Student: The target is an NYN domain-containing protein from Actinomycetes, or possibly one domain of it: MTDRVEVFLDYQNVHLAAHECFAPRFGVPVHQTLVHPLAVAERIVEKRKHGGLLQGVRVFRGRPNPEHEPTPAAANDAQSAAWSRDPRVTMIRRPLNYRGWPKERPREKGVDVALAISLVETALRAEYDVAVVFTSDTDLLPAIEMAFRETKPKIEIAAWTGKNPLWFPDELKMKRYLPYCHFLSELDFEDVRDRTRYI

The starting minibinder is: GVEIKASGAAAEYLVRLAERLQAREFTNDPEDLRRFVESQGVAPENYQIFRASDDELVVIVRHRGVSLRFNAKTKKALVYPSNN

In silico complex, binder last:
Amino acid sequence: MTDRVEVFLDYQNVHLAAHECFAPRFGVPVHQTLVHPLAVAERIVEKRKHGGLLQGVRVFRGRPNPEHEPTPAAANDAQSAAWSRDPRVTMIRRPLNYRGWPKERPREKGVDVALAISLVETALRAEYDVAVVFTSDTDLLPAIEMAFRETKPKIEIAAWTGKNPLWFPDELKMKRYLPYCHFLSELDFEDVRDRTRYI
Amino acid sequence: GVEIKASGAAAEYLVRLAERLQAREFTNDPEDLRRFVESQGVAPENYQIFRASDDELVVIVRHRGVSLRFNAKTKKALVYPSNN
Repeated sequence: MTDRVEVFLDYQNVHLAAHECFAPRFGVPVHQTLVHPLAVAERIVEKRKHGGLLQGVRVFRGRPNPEHEPTPAAANDAQSAAWSRDPRVTMIRRPLNYRGWPKERPREKGVDVALAISLVETALRAEYDVAVVFTSDTDLLPAIEMAFRETKPKIEIAAWTGKNPLWFPDELKMKRYLPYCHFLSELDFEDVRDRTRYI
Repeated sequence: GVEIKASGAAAEYLVRLAERLQAREFTNDPEDLRRFVESQGVAPENYQIFRASDDELVVIVRHRGVSLRFNAKTKKALVYPSNN
């Protein structure tokens, strides 16, 4: 009777939103506001009133190319290694797109698609009872809508209290859709911060 | 009261809306909250209602780059700058 909960983290979206909300002052580097994916996922399940057992957390992010960006790549790799020591943490990384480098910063490519496919595939197979999707990226709405309407698991979302959560289009609201949203506060952020120094 | 992390006319509008929300009791039926919010002139595309728990409804209203978050059970209200 205990829900098996799988958390899907759009890591860059989650991290940068926390930074914007909770960095102690303007100009704080983003590497000082990292969150630990397992801690985030555990806090979501802990706050869930009907309980649950965290089955896993899937972390989706870009991976810097070490030949272009050696320091960011080393930090990203160290984070991935440290976080995935717990077998409940699955790291899914896609190479950043460097097409305009060095004149333009590299961009994530295919990370949202990887999350969408993972969510739809695992929800169709009913690999868990509840999926919690932590993102505000509306590009994921088609996958979330499909999983919500066509699969057995419950689909819930999460957001930081200082940011608007995933914003659903009016058409979906007309069907009496009322998503569960797990709101994480500044105190929650402080409890789930990853204060580890990475290379 | 209303916790305020934004300023300007949009924030003042949302603070007044928050005070009207705080002055009323809401059932756990999301239609009760929806009807009130729309009765205050908020267009459907400018708010969303979320279930924060089985007995906690949260409405977020966006207005000109500022948002209001209101919990219908606890009456807590926060006005903050937003991305839209």

Where do they meet?

Tutor: Mainly along the target's loop from Thr161 to Phe168 and its strand from Cys181 to Phe183. The binder's first strand, around Phe50 and Arg51, pairs with the target's backbone, and neighboring strands cover the target's Trp167 and Phe183. All structures and binding effects here come from prediction, not laboratory measurement.

Student: In the first step, how does R62V with S67Q fare against the baseline, our best design so far?

Tutor: Far worse, with no reliable complex predicted. In the baseline, binder Arg62 rests against target Trp167, and binder Ser67 hydrogen-bonds to target Asn164. Valine shortens one side chain and glutamine lengthens the other, so either contact could suffer.

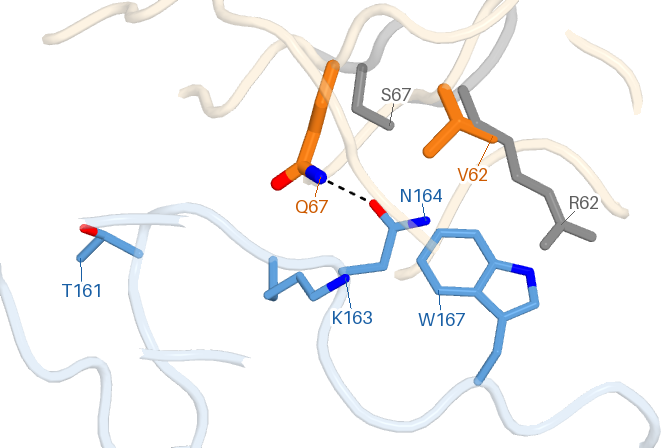
R62V and S67Q near target Thr161, Lys163, Asn164 and Trp167, with old side chains gray, new ones orange and target residues blue. Throughout, dashed lines are the polar contacts of just the one model drawn; the discussion ignores those that don't recur across predictions.

Student: Could Q48A with A52E weaken the interaction?

Tutor: Yes, the predicted weakening is large. Binder Gln48 lies against target Trp167, Phe168 and Lys173 and hydrogen-bonds to the Phe168 backbone; alanine keeps only Trp167. Binder Glu52 still meets target Phe183, but puts a charge beside a hydrophobic ring. A backbone bond to target Pro179 also disappears. Either mutation could be responsible.

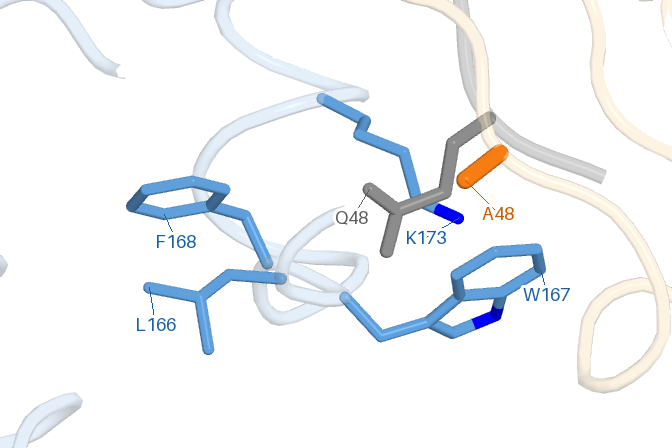
Q48A beside target Leu166, Trp167, Phe168 and Lys173.

Student: What happens to affinity with Q48I and D54E?

Tutor: Predicted affinity holds steady, so the baseline stays. Binder Ile48 gives up the hydrogen bond but lies against target Pro165, Trp167 and Phe168, perhaps compensating with hydrophobic contact. Binder Glu54 keeps the aspartate's bond to target Tyr180 but loses the one to target His50.

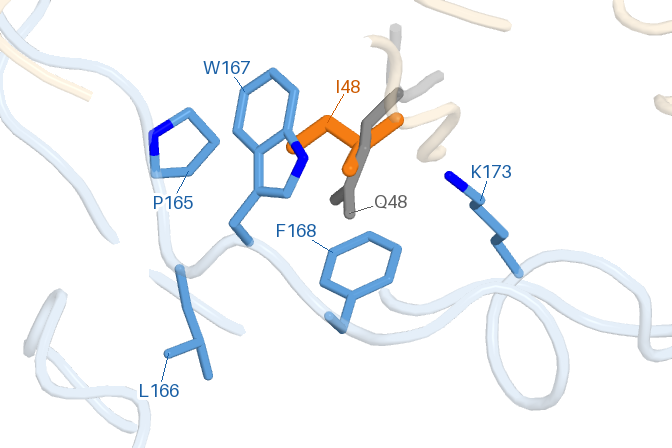
Q48I beside target Pro165, Trp167, Phe168 and Lys173.

Student: And if we go with Q48L and S67Q?

Tutor: Modelled binding gets much weaker, with no dependable placement. Leucine cannot make binder Gln48's side-chain hydrogen bond, but neither could isoleucine. That casts suspicion on S67Q, shared with the first step, although it is never tested alone.

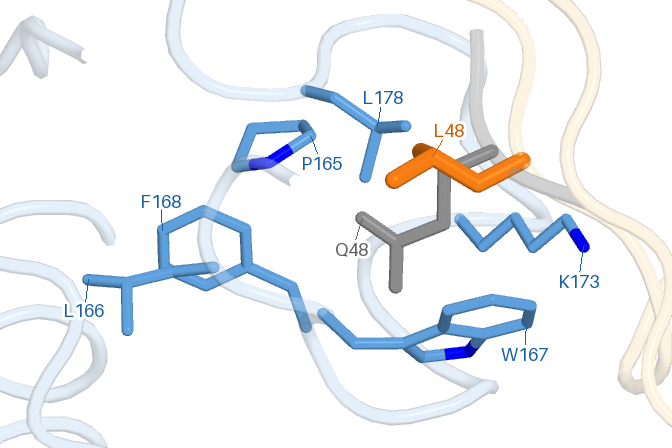
Q48L among target Pro165, Trp167, Phe168, Lys173 and Leu178.

Student: How would you rate Q48W with A52F?

Tutor: Most likely very harmful: the prediction finds no convincing arrangement. Large rings replace the binder's glutamine beside target Trp167 and its alanine beside target Phe183. Crowding is plausible at either position.

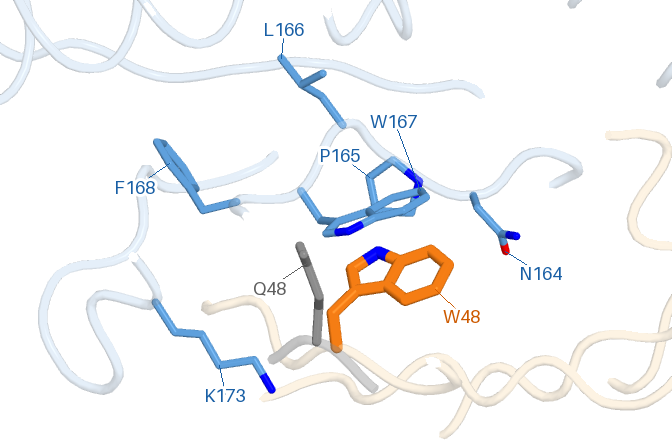
Q48W near target Pro165, Trp167, Phe168 and Lys173.

Student: Does V58I with R69L undermine what the baseline does well?

Tutor: No, it builds on it, with a large predicted gain, and becomes the baseline. Both binder positions touch target Phe183 before and after. Isoleucine adds a carbon, and leucine replaces a flexible, charged side chain with a hydrophobic one. I infer a better nonpolar cover for that ring, though the credit belongs to the pair.

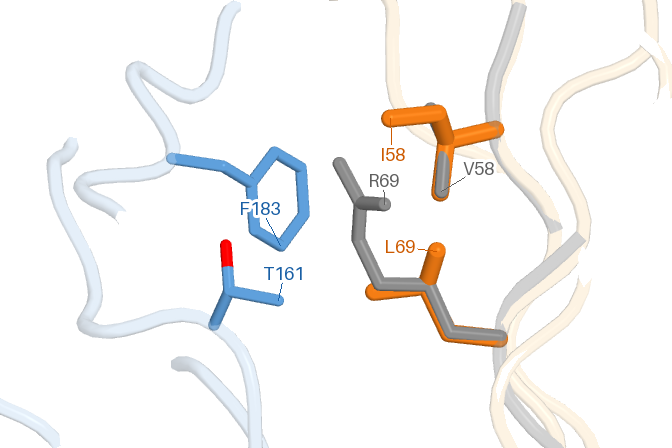
R69L and V58I beside target Thr161 and Phe183.

Student: How does A52N fare against this baseline?

Tutor: Better in the prediction, so it is carried forward too. Binder Ala52 only grazes target Cys181 in that baseline, whereas asparagine reaches target Phe183. Next door, binder Ser53 gains a backbone bond with target Lys49 and a hydrogen bond to target His182, while binder Phe50 loses touch with Phe183 and binder Asp54 with target His50. A modest, uncharged side chain seems to help seat this loop.

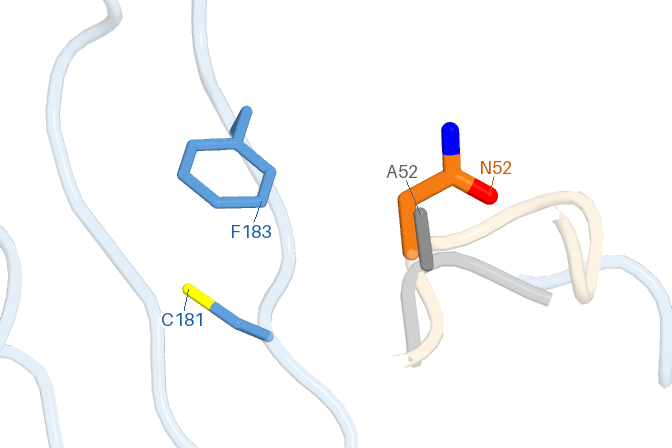
A52N beside target Cys181 and Phe183.

Student: Could F50D with D54E weaken the interaction?

Tutor: Yes, probably severely; no trustworthy complex emerges. Binder Phe50 sits among target Ile157, Pro165, Leu178 and Cys181, where aspartate would bury a charge in nonpolar surroundings. Binder Asp54 only skims target Lys47 and Lys49, and D54E appeared earlier without evident harm, so F50D is the likelier cause.

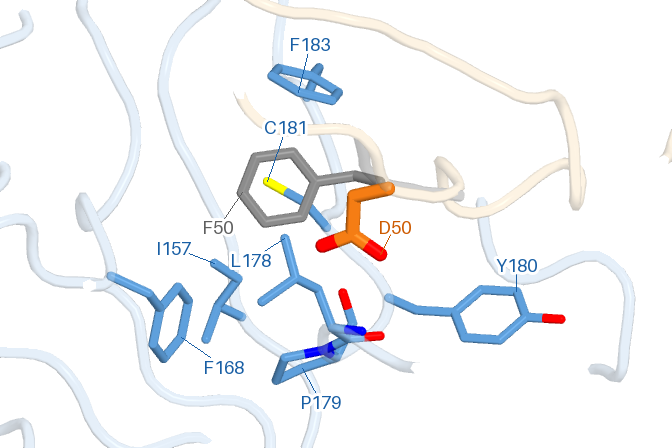
F50D, laid onto the earlier design's pose, among target Ile157, Leu178, Cys181 and Phe183.

Student: What happens to affinity with F50Y and R51I?

Tutor: Computed affinity barely moves, and neither mutation is kept. Binder Tyr50 retains a ring in the pocket and adds a hydrogen bond to the backbone of target Leu166. Binder Ile51, like arginine, lies against target Tyr180 and pairs with target Cys181, adding contacts with Leu178 and Pro179. Strand pairing uses the backbone, which may explain the tolerance.

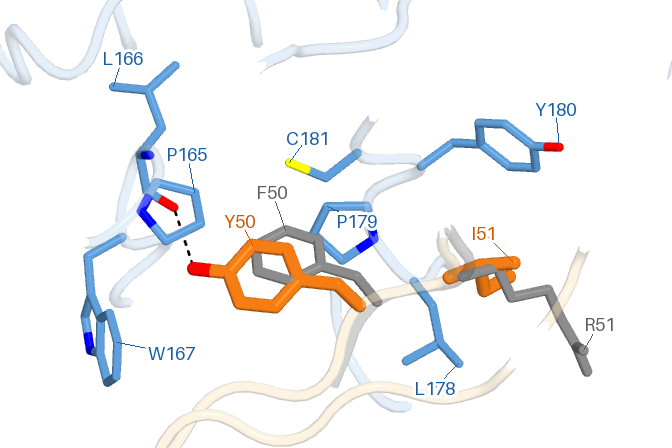
F50Y and R51I near target Pro165, Leu166, Pro179, Tyr180 and Cys181.

Student: What if we go with R62S and L69M?

Tutor: Predicted binding is roughly unchanged, so the baseline stands. Binder Ser62 still touches target Trp167, and binder Met69 preserves leucine's hydrophobic contact with target Phe183.

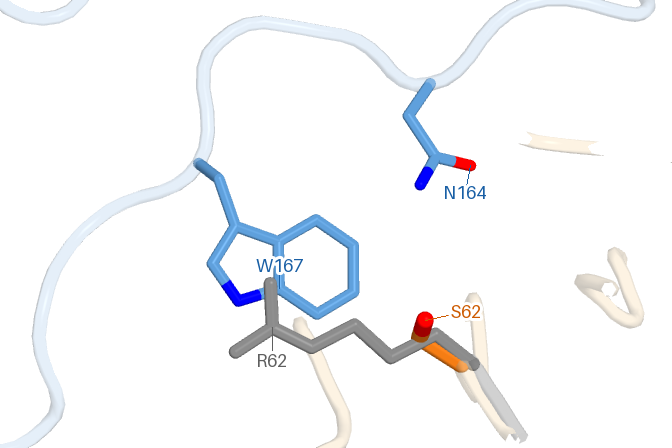
R62S beside target Asn164 and Trp167.

Student: How would you rate R62M alone?

Tutor: Neutral, most likely, and it is not adopted. The binder's methionine rests on target Trp167 as arginine does, so the charge appears dispensable. That adds to the suspicion of S67Q in the first step, although valine and the older baseline could behave differently.

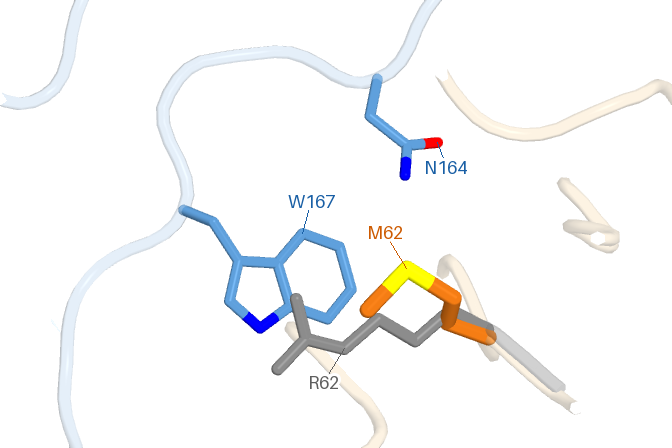
R62M beside target Asn164 and Trp167.

Student: Does I60K with S67D undermine the baseline?

Tutor: Yes, badly, by prediction: the binder finds no credible position. Its Ile60 nestles among target Pro165, Trp167 and Phe183, an awkward setting for lysine's charge. Aspartate may also disturb binder Ser67's bond to target Asn164. I cannot separate the two effects.

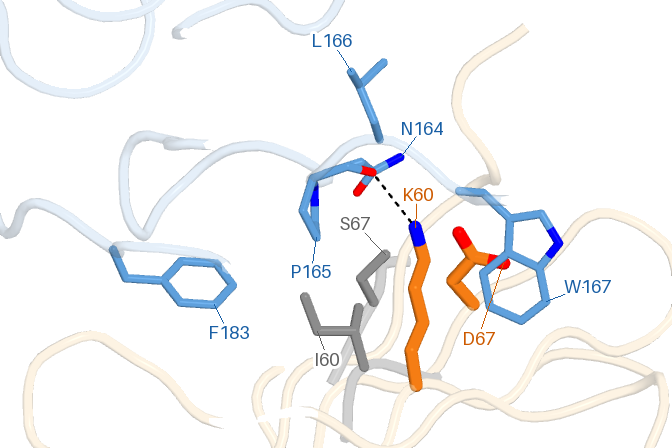
I60K and S67D near target Asn164, Pro165, Trp167 and Phe183.

Student: How does N46L fare?

Tutor: About equally in the prediction, leaving the baseline in place. This binder loop position only brushes target Trp167 with either side chain, so leucine probably has little to cover.

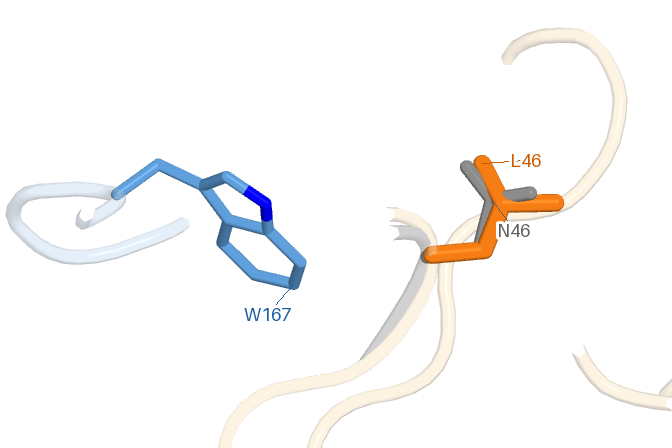
N46L near target Trp167.

Student: Could N84Q weaken the interaction?

Tutor: Yes, it is expected to, so asparagine stays. The binder's terminal residue goes from faint contact with target Asn164 to faint contact with target Lys163, and binder Phe50 regains target Phe183. These contacts do not explain the decline.

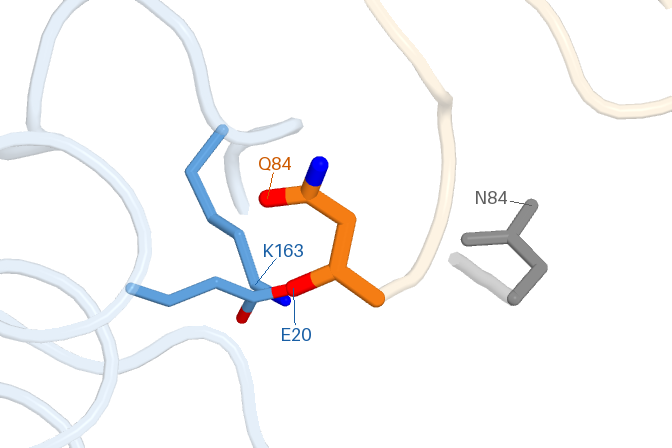
N84Q near target Glu20 and Lys163, with the old binder laid onto the new pose.

Student: What happens to affinity with E45W?

Tutor: It is predicted to hold steady, and the baseline remains. Binder Glu45 bonds through its backbone to target Trp167. Tryptophan loses that bond and only grazes target Trp167, Asp170 and Lys173, suggesting that the large ring finds no pocket.

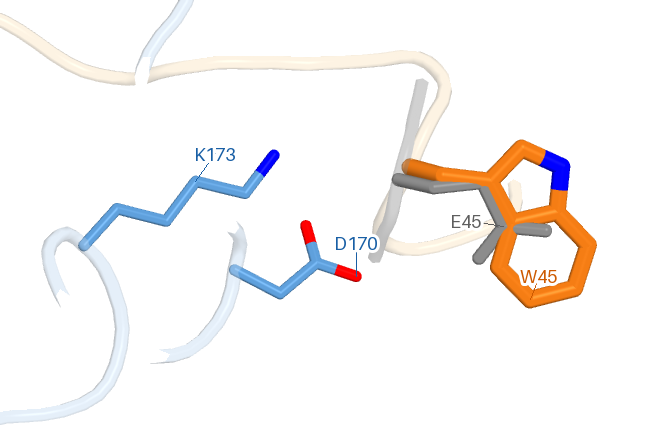
E45W near target Asp170 and Lys173.

Student: And if we go with E45F and L69F?

Tutor: Modelled binding is much the same, so neither is retained. Binder Phe45 keeps the backbone bond to target Trp167. Binder Phe69 covers target Phe183 and also reaches target Thr161, with no evident advantage over leucine.

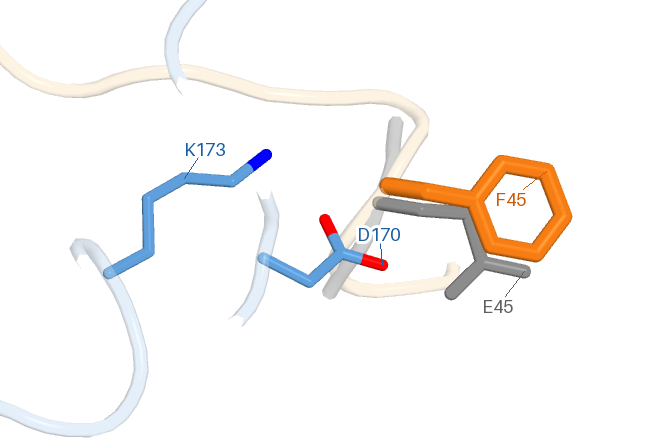
E45F near target Asp170 and Lys173.

Student: Which design comes out best overall?

Tutor: The one carrying A52N, V58I and R69L, predicted to bind far better than the start, with a confidently modelled interface: GVEIKASGAAAEYLVRLAERLQAREFTNDPEDLRRFVESQGVAPENYQIFRNSDDELIVIVRHRGVSLLFNAKTKKALVYPSNN

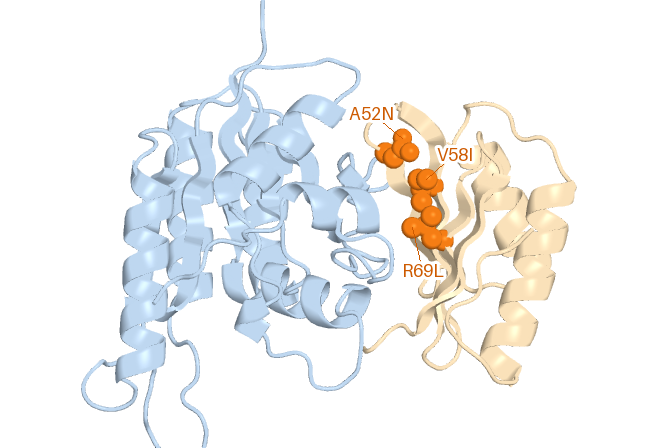
The whole final complex, with the target pale blue, the binder pale orange and side chains that differ from the start as orange spheres.

Student: So what does this target want from a binder?

Tutor: The predictions favor hydrophobic cover for target Phe183: isoleucine at binder positions 58 and 60, and leucine at 69, where methionine or phenylalanine also seems acceptable. They favor an aromatic ring at binder position 50, against target Ile157 and Pro165, and backbone pairing between binder position 51 and target Cys181. Asparagine at binder position 52 helps, apparently by settling Ser53 against the target.

Along the target's loop, they support keeping binder Gln48, or perhaps isoleucine, beside Trp167, and binder Ser67 bonded to Asn164. Binder positions 45, 46 and 62 look permissive, while Asn84 is preferred to glutamine for unclear reasons. The things to avoid, all inferred from paired mutations, are charges at binder positions 50, 52 and 60, bulky rings at 48 and 52, alanine at 48, and glutamine or aspartate at 67.